Reading a nanobody interface, mutation by mutation

The starting design is a nanobody (VHH) with no confidently predicted position on its target, a DUF2007 domain-containing protein from Bacteroidia. Every structure and binding outcome here comes from computation, not experiment.

Target: MTNHEDLILLFTGSEINANILKEILNDNQIGCLVKNEMRSGLTAGFGGGYPEAEASLYVTNEHFERAKVLLDEFLKSFDSE

Starting design: QVQLVESGGGLVQAGGSLRLSCAASGRTLRNYQVGWFRQAQGKEREFVATIGSRNGATYYTNSVKGRFTISRDDATNTVYLQMNSLKPEDTAIYYCAAITITRGSGSYRYKDEYYWGQGTQVTVSS

Predicted complex (target, then binder):
Amino acid sequence: MTNHEDLILLFTGSEINANILKEILNDNQIGCLVKNEMRSGLTAGFGGGYPEAEASLYVTNEHFERAKVLLDEFLKSFDSE
Amino acid sequence: QVQLVESGGGLVQAGGSLRLSCAASGRTLRNYQVGWFRQAQGKEREFVATIGSRNGATYYTNSVKGRFTISRDDATNTVYLQMNSLKPEDTAIYYCAAITITRGSGSYRYKDEYYWGQGTQVTVSS
Repeated sequence: MTNHEDLILLFTGSEINANILKEILNDNQIGCLVKNEMRSGLTAGFGGGYPEAEASLYVTNEHFERAKVLLDEFLKSFDSE
Repeated sequence: QVQLVESGGGLVQAGGSLRLSCAASGRTLRNYQVGWFRQAQGKEREFVATIGSRNGATYYTNSVKGRFTISRDDATNTVYLQMNSLKPEDTAIYYCAAITITRGSGSYRYKDEYYWGQGTQVTVSS
């Protein structure tokens, strides 16, 4: 296999948001890999409510620029005033 | 804080329809992405559908596309999930969530929080 399968990190956050982003990318014909992050038995605090399981989402190098545009649009849907 | 209450669940035969409601109080939902999630007995909670706050963009998990429709009514501060052509595998507790996300302390790292409702049971019999 060629090196086009090299994976670049696009997003680290909750597993739920990583999976939503995965659906957005798949709808745009961008394949991705979601890896769940292991956490210790003691919780380090993130701000706000209870943290969900953390996940990292990767895309191939050739798709990264397109995926970044979709990520940026996804993040804009959360803008509050 | 936002408080969410789901309703509209129940027992329905396969092929039937239900409409779930997620009513919010304490804060308006207009600034939140709102999602529906479900958890079947013995399984992990899974994403079903979301609707964006600013642009109204909708996203669905593949197993429900064409059958489920998410919508929002800002006048009543309520989000809906219209569920058509229900199948036994749709049986689950359905939760709504108001979702926030902010950038974290590093590239590509994001903090997010969910504000969950209590859930409403949907049971689809054959």

Numbering runs sequentially along each chain, without an antibody scheme. Mutations are always in the binder, and the residues they contact are the target's. Each trial is compared with the parent sequence, the best design so far, and its mutations carry forward only if predicted affinity rises.

1. Problem: Q33 (CDR1) and S53 (CDR2) have no reliable contacts yet. What do Q33->G and S53->A do?
Solution: Predicted affinity rises, and both stay. G33 grazes target F78, while A53 forms a backbone hydrogen bond with S77. A trimmer surface may let this helix approach, though neither mutation is isolated.

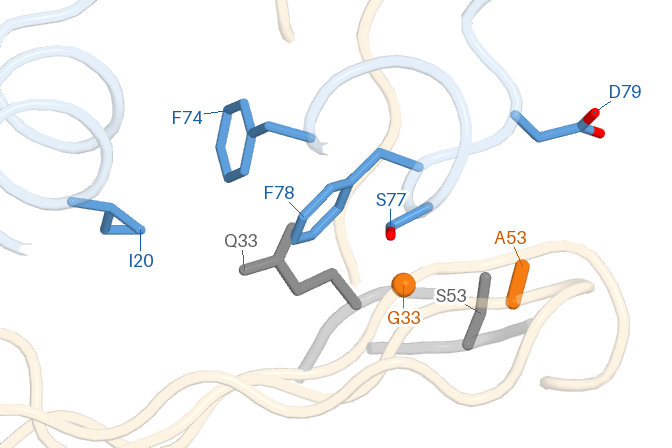
Q33->G and S53->A near target S77 and F78, with old side chains gray, new ones orange and target residues blue. Each close-up shows one of several predicted models, with close polar atoms joined by dashes; only those that persist from model to model count as bonds in the text.

2. Problem: Y59 (CDR2) rests on target I24, and T100 (CDR3) brushes F78. What follows from Y59->W and T100->K?
Solution: The pair raises predicted affinity and is kept. W59 adds E73, F74, S77 and F78, and K100 reaches S80. Broader packing probably helps.

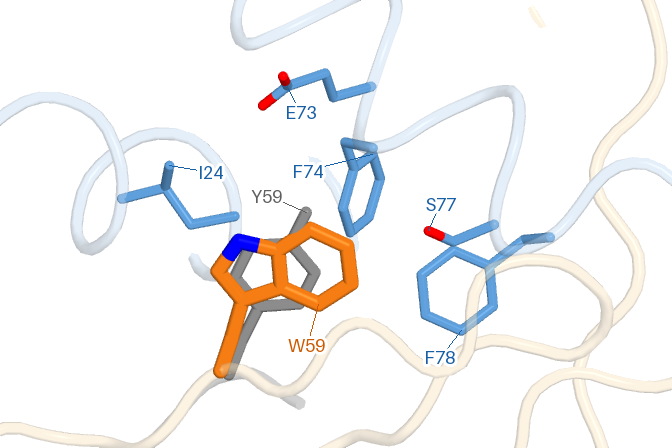
Y59->W with target I24, E73 and F74.

3. Problem: In CDR3, Y110 packs against target F11 and L75 and pairs backbones with T12; Y114 touches I16 and hydrogen-bonds to N17. How do Y110->H and Y114->R fare?
Solution: Predicted affinity falls. H110 keeps those contacts, but R114 trades N17 for S14. That exchange, or histidine's more polar ring, may be the cost.

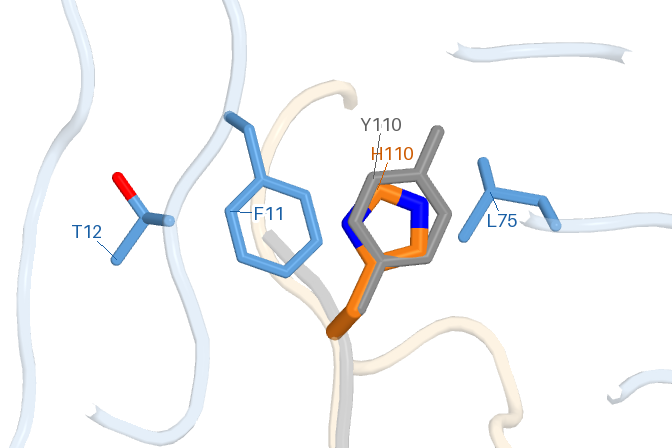
Y110->H with target F11, T12 and L75.

4. Problem: D112 (CDR3) hydrogen-bonds to target S14 and N17. What about D112->F?
Solution: Predicted affinity drops. The ring meets F11, N17 and F78, but both bonds vanish, and binder T50, N55 and W59 lose contacts. Here the losses apparently outweigh the packing.

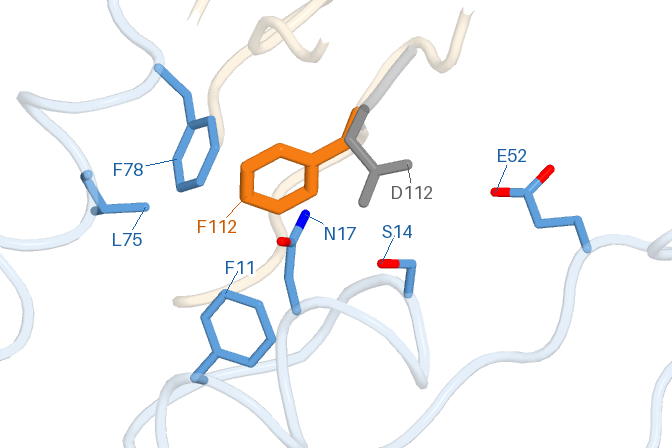
D112->F with target F11, N17 and F78.

5. Problem: G33 skims target S77 and F78, and A53 bonds to the S77 backbone. What happens with G33->E and A53->P?
Solution: Predicted affinity falls sharply, leaving no dependable pose. Glutamate adds bulk and charge, while proline constrains the backbone; either could be responsible.

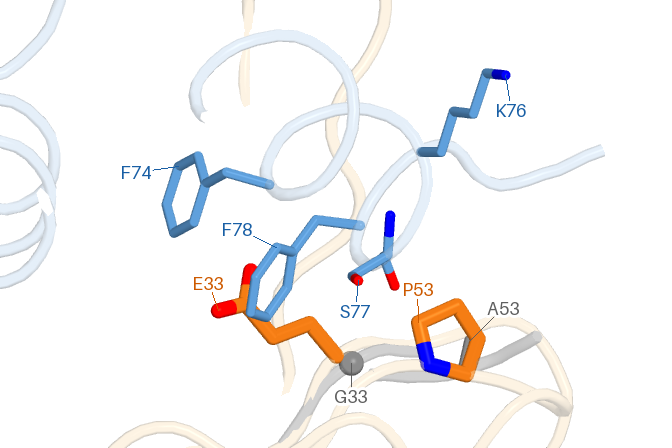
G33->E and A53->P, overlaid on the parent's pose, near target S77 and F78.

6. Problem: W59 spans target I24 and the F74 helix. In CDR3, I99 touches F78, and I101 packs on F74 and F78, bonding to the latter's backbone. What comes of W59->Y, I99->L and I101->G?
Solution: Predicted affinity plunges, and placement becomes uncertain. All three alter the packing around F78, a plausible shared cause.

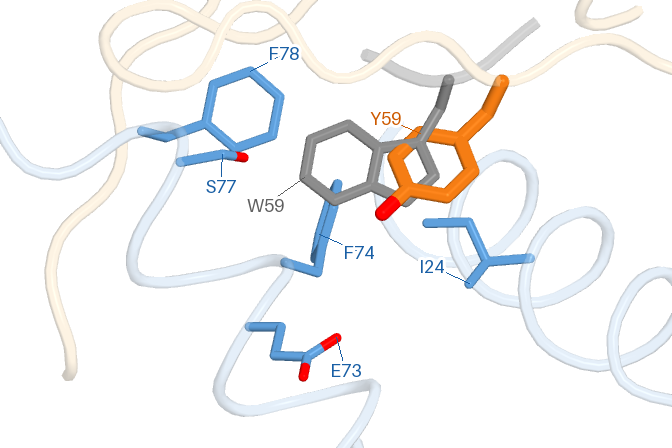
W59->Y with target I24, F74 and F78.

7. Problem: I101 lies against target F74 and F78. What does I101->R do alone?
Solution: A steep fall in predicted affinity follows, with no trustworthy pose. In this parent, a charged side chain seems a poor substitute beside those rings.

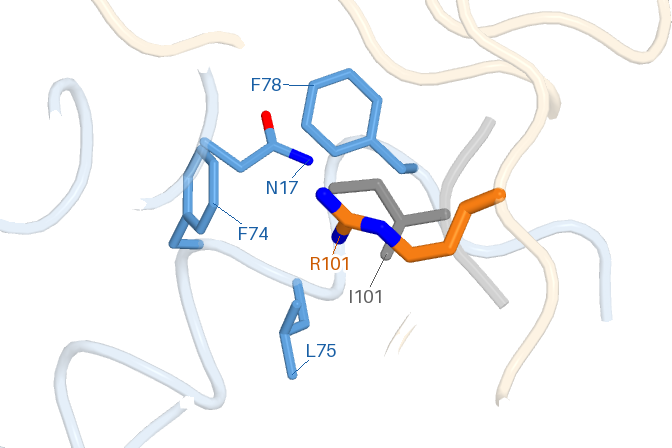
I101->R with target F74, L75 and F78.

8. Problem: W59 and I99 both touch target F78. How do W59->G and I99->F compare?
Solution: Predicted affinity falls a long way, and the model cannot place the binder reliably. Glycine removes a broad packing surface, and phenylalanine may crowd its neighbors.

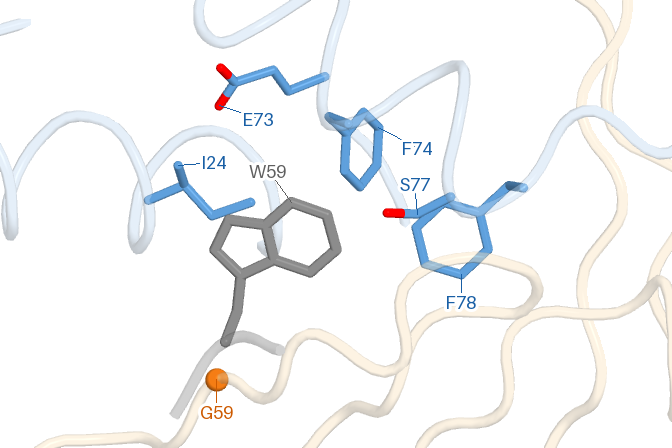
W59->G with target I24, F74 and F78.

9. Problem: G33 and A57 (CDR2) graze target S77, and I99 leans on F78. What results from G33->P, A57->K and I99->Y?
Solution: Predicted affinity declines. K57 forms a salt bridge with E73, and P33 and Y99 touch F78, but binder T50 and W59 lose that ring and T61 loses E23. Added bulk may shift the fit.

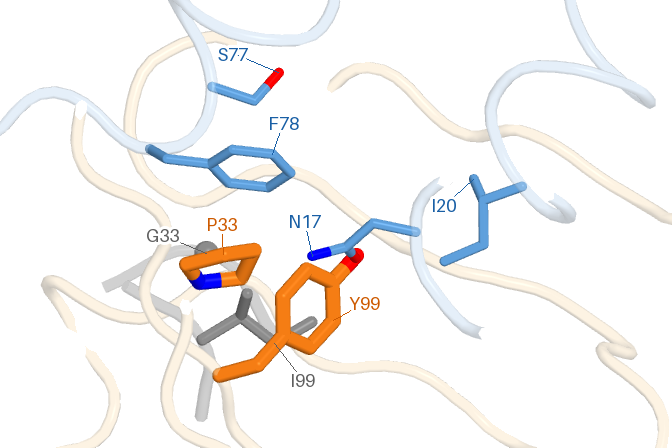
I99->Y and G33->P with target S77 and F78.

10. Problem: A57 hardly reaches target S77. What does A57->I change?
Solution: Predicted affinity rises, so I57 joins the parent sequence. It packs against E73, probably using its extra reach, and binder Y108 gains L71, although W59 leaves F78.

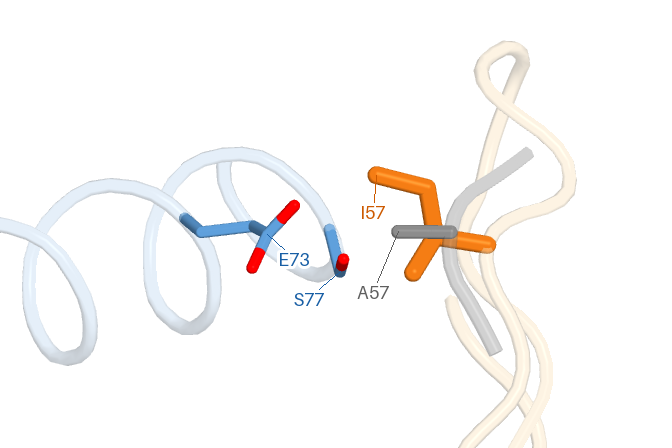
A57->I with target E73 and S77.

11. Problem: G33 sits near target F78, and Y114 engages I16 and N17. What do G33->R and Y114->R bring?
Solution: Predicted affinity goes down. R33 packs on F74 and F78, and R114 makes a salt bridge with target E52 but loses N17. Binder A53 and N55 stop bonding to S77, suggesting that arginine displaces the helix.

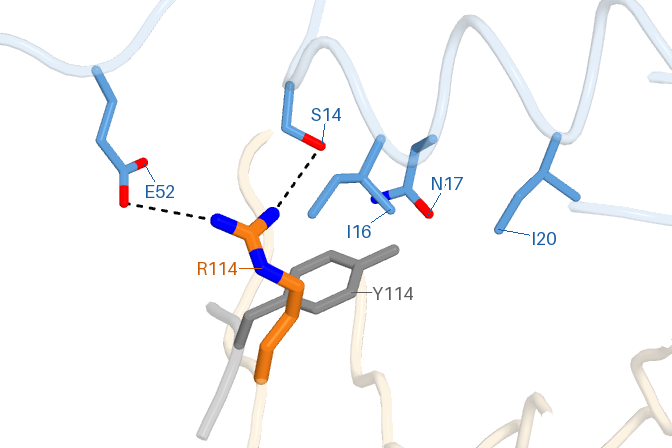
Y114->R with target S14, I16 and E52.

12. Problem: G33 borders target F78, while R109 (CDR3) touches T12 and forms a salt bridge with E54. What about G33->R with R109->L?
Solution: Predicted affinity drops heavily. R33 again meets F74 and F78, while L109 retains only T12. Losing the charge pair likely compounds crowding at 33.

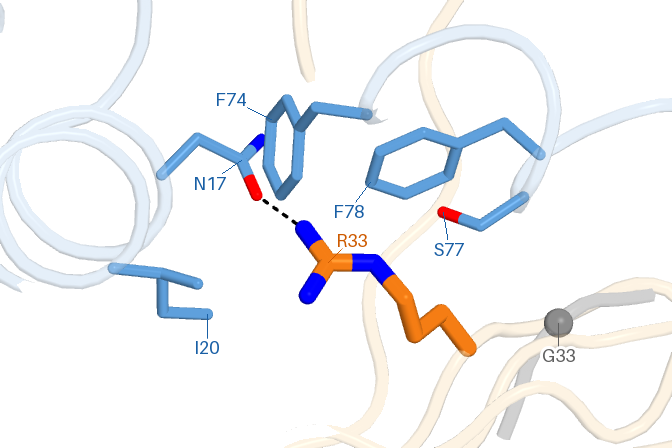
G33->R with target F74, S77 and F78.

13. Problem: W59 covers target I24 and F74, I101 contacts F74 and F78, and D112 bonds to S14 and N17. How do W59->Y, I101->R and D112->F combine?
Solution: Predicted affinity rises, and all three are adopted. Y59 holds I24 and F74. R101 packs on L75 and F78, keeps the backbone bond and forms a salt bridge with D79. F112 touches F11, N17, L75 and F78. R101 and F112 each lowered predicted affinity alone, so their value seems to depend on each other, or on Y59 or I57.

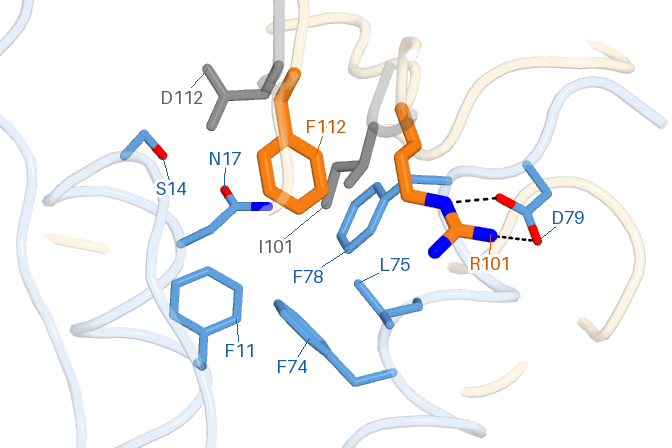
I101->R and D112->F with target L75, F78 and D79.

14. Problem: R101 engages target L75, F78 and D79; Y110 touches F11, L71 and L75; Y114 bonds to S14 and N17. What follows R101->T, Y110->F and Y114->D?
Solution: Predicted affinity falls steeply. T101 swaps all its partners for a bond to N17, F110 loses L71, and D114 loses N17. Blame cannot be apportioned.

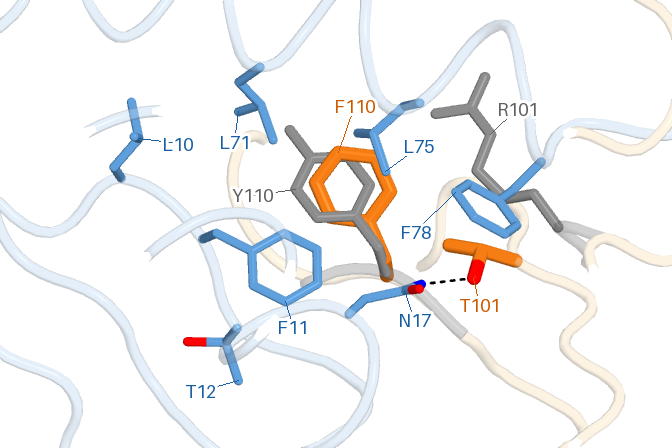
Y110->F and R101->T with target N17, L75 and F78.

15. Problem: R109 pairs with target E54 but lies near the positive R39; F112 packs among F11, L75 and F78. What do R109->Y and F112->Y do?
Solution: The fall in predicted affinity is large. The E54 bridge disappears, Y112 loses F11, and binder R101 releases L75 and F78. The missing charge or the added hydroxyl could explain it.

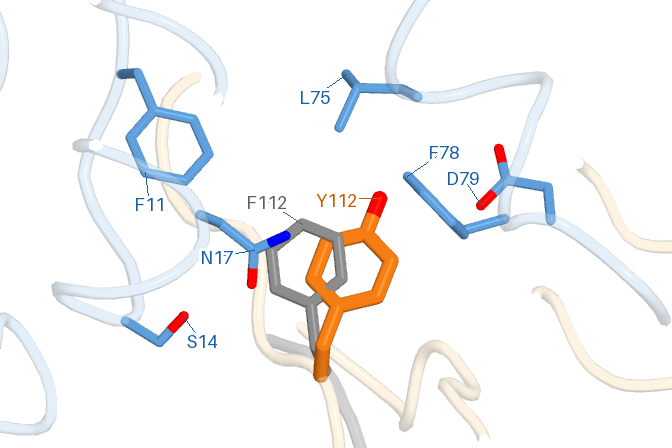
F112->Y with target F11, L75 and F78.

16. Problem: I99 rests against target F78. What is the effect of I99->W?
Solution: Predicted affinity sinks sharply. W99 still touches F78, but binder R101 loses L75 and R54 loses E81. The large ring probably pushes neighbors aside.

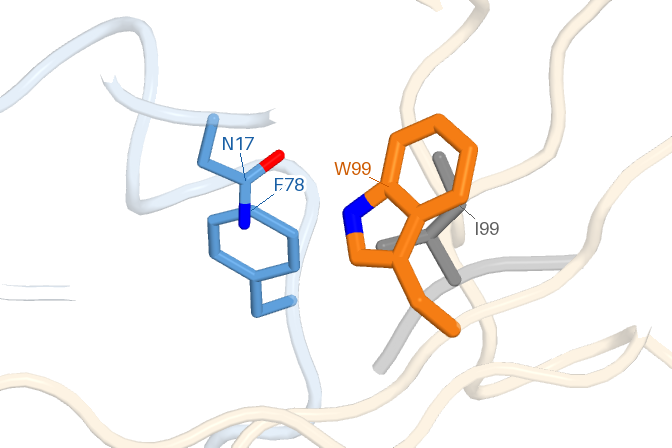
I99->W with target N17 and F78.

17. Problem: T50 (CDR2) just brushes target I20. How does T50->R fare?
Solution: Predicted affinity falls markedly. R50 bonds to S77 and touches F78, yet binder F37 and F47 lose contacts and R101 loses its backbone bond. Arginine may wedge the surfaces apart.

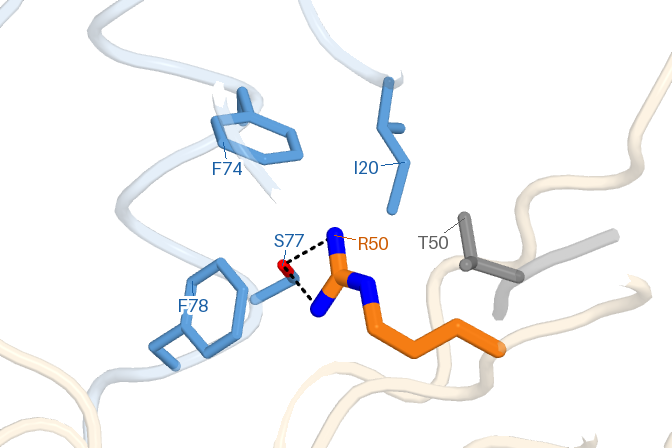
T50->R with target I20, S77 and F78.

18. Problem: G52 (CDR2) grazes target S77, and Y114 contacts S14, I16 and N17. What happens with G52->Y and Y114->H?
Solution: Predicted affinity takes a large fall. H114 preserves both hydrogen bonds, and Y52 meets F74 and S77, but binder I57 loses E73 and Y59 loses F74. Crowding at 52 is plausible, though not isolated.

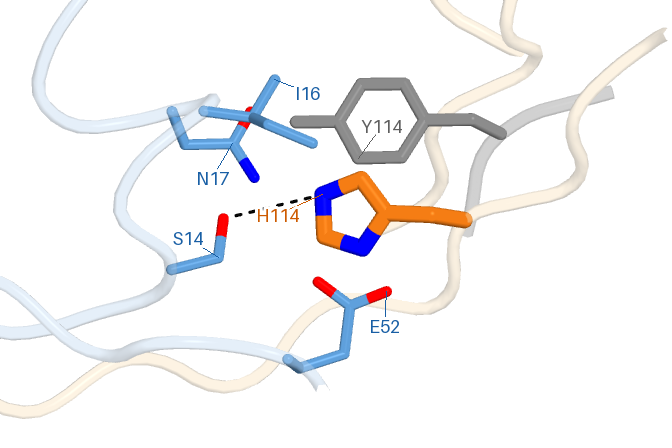
Y114->H with target S14, I16 and N17.

The best design comes from trial 13. Its predicted affinity is far above the start's, and its modelled interface is moderately confident.

Final design: QVQLVESGGGLVQAGGSLRLSCAASGRTLRNYGVGWFRQAQGKEREFVATIGARNGITYYTNSVKGRFTISRDDATNTVYLQMNSLKPEDTAIYYCAAIKRTRGSGSYRYKFEYYWGQGTQVTVSS

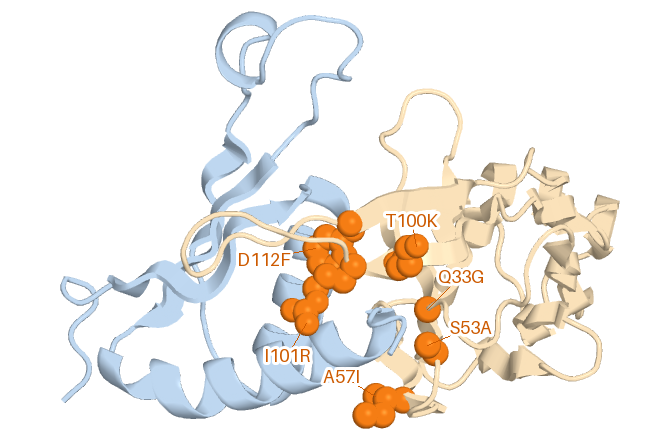
The final complex, target pale blue and binder pale orange, with side chains that differ from the start as orange spheres.

The predictions favor covering the target's hydrophobic helix faces. Binder I99, R101 and F112 surround F78, Y59 and I57 meet F74 and E73, and framework F37 and F47 cover I20. Aromatic Y108 and Y110 lie along the target's strand, bonding to the T12 backbone, while Y114 supplies hydrogen bonds to S14 and N17.

They also favor arginine at 109 for target E54, and at 101 for D79, though the latter helps only in combination. Small residues at 33, 50, 52 and 53 appear to leave room for the helix carrying S77 and F78. The models argue against bulk there, large rings at 99, and new contacts bought by disturbing existing ones.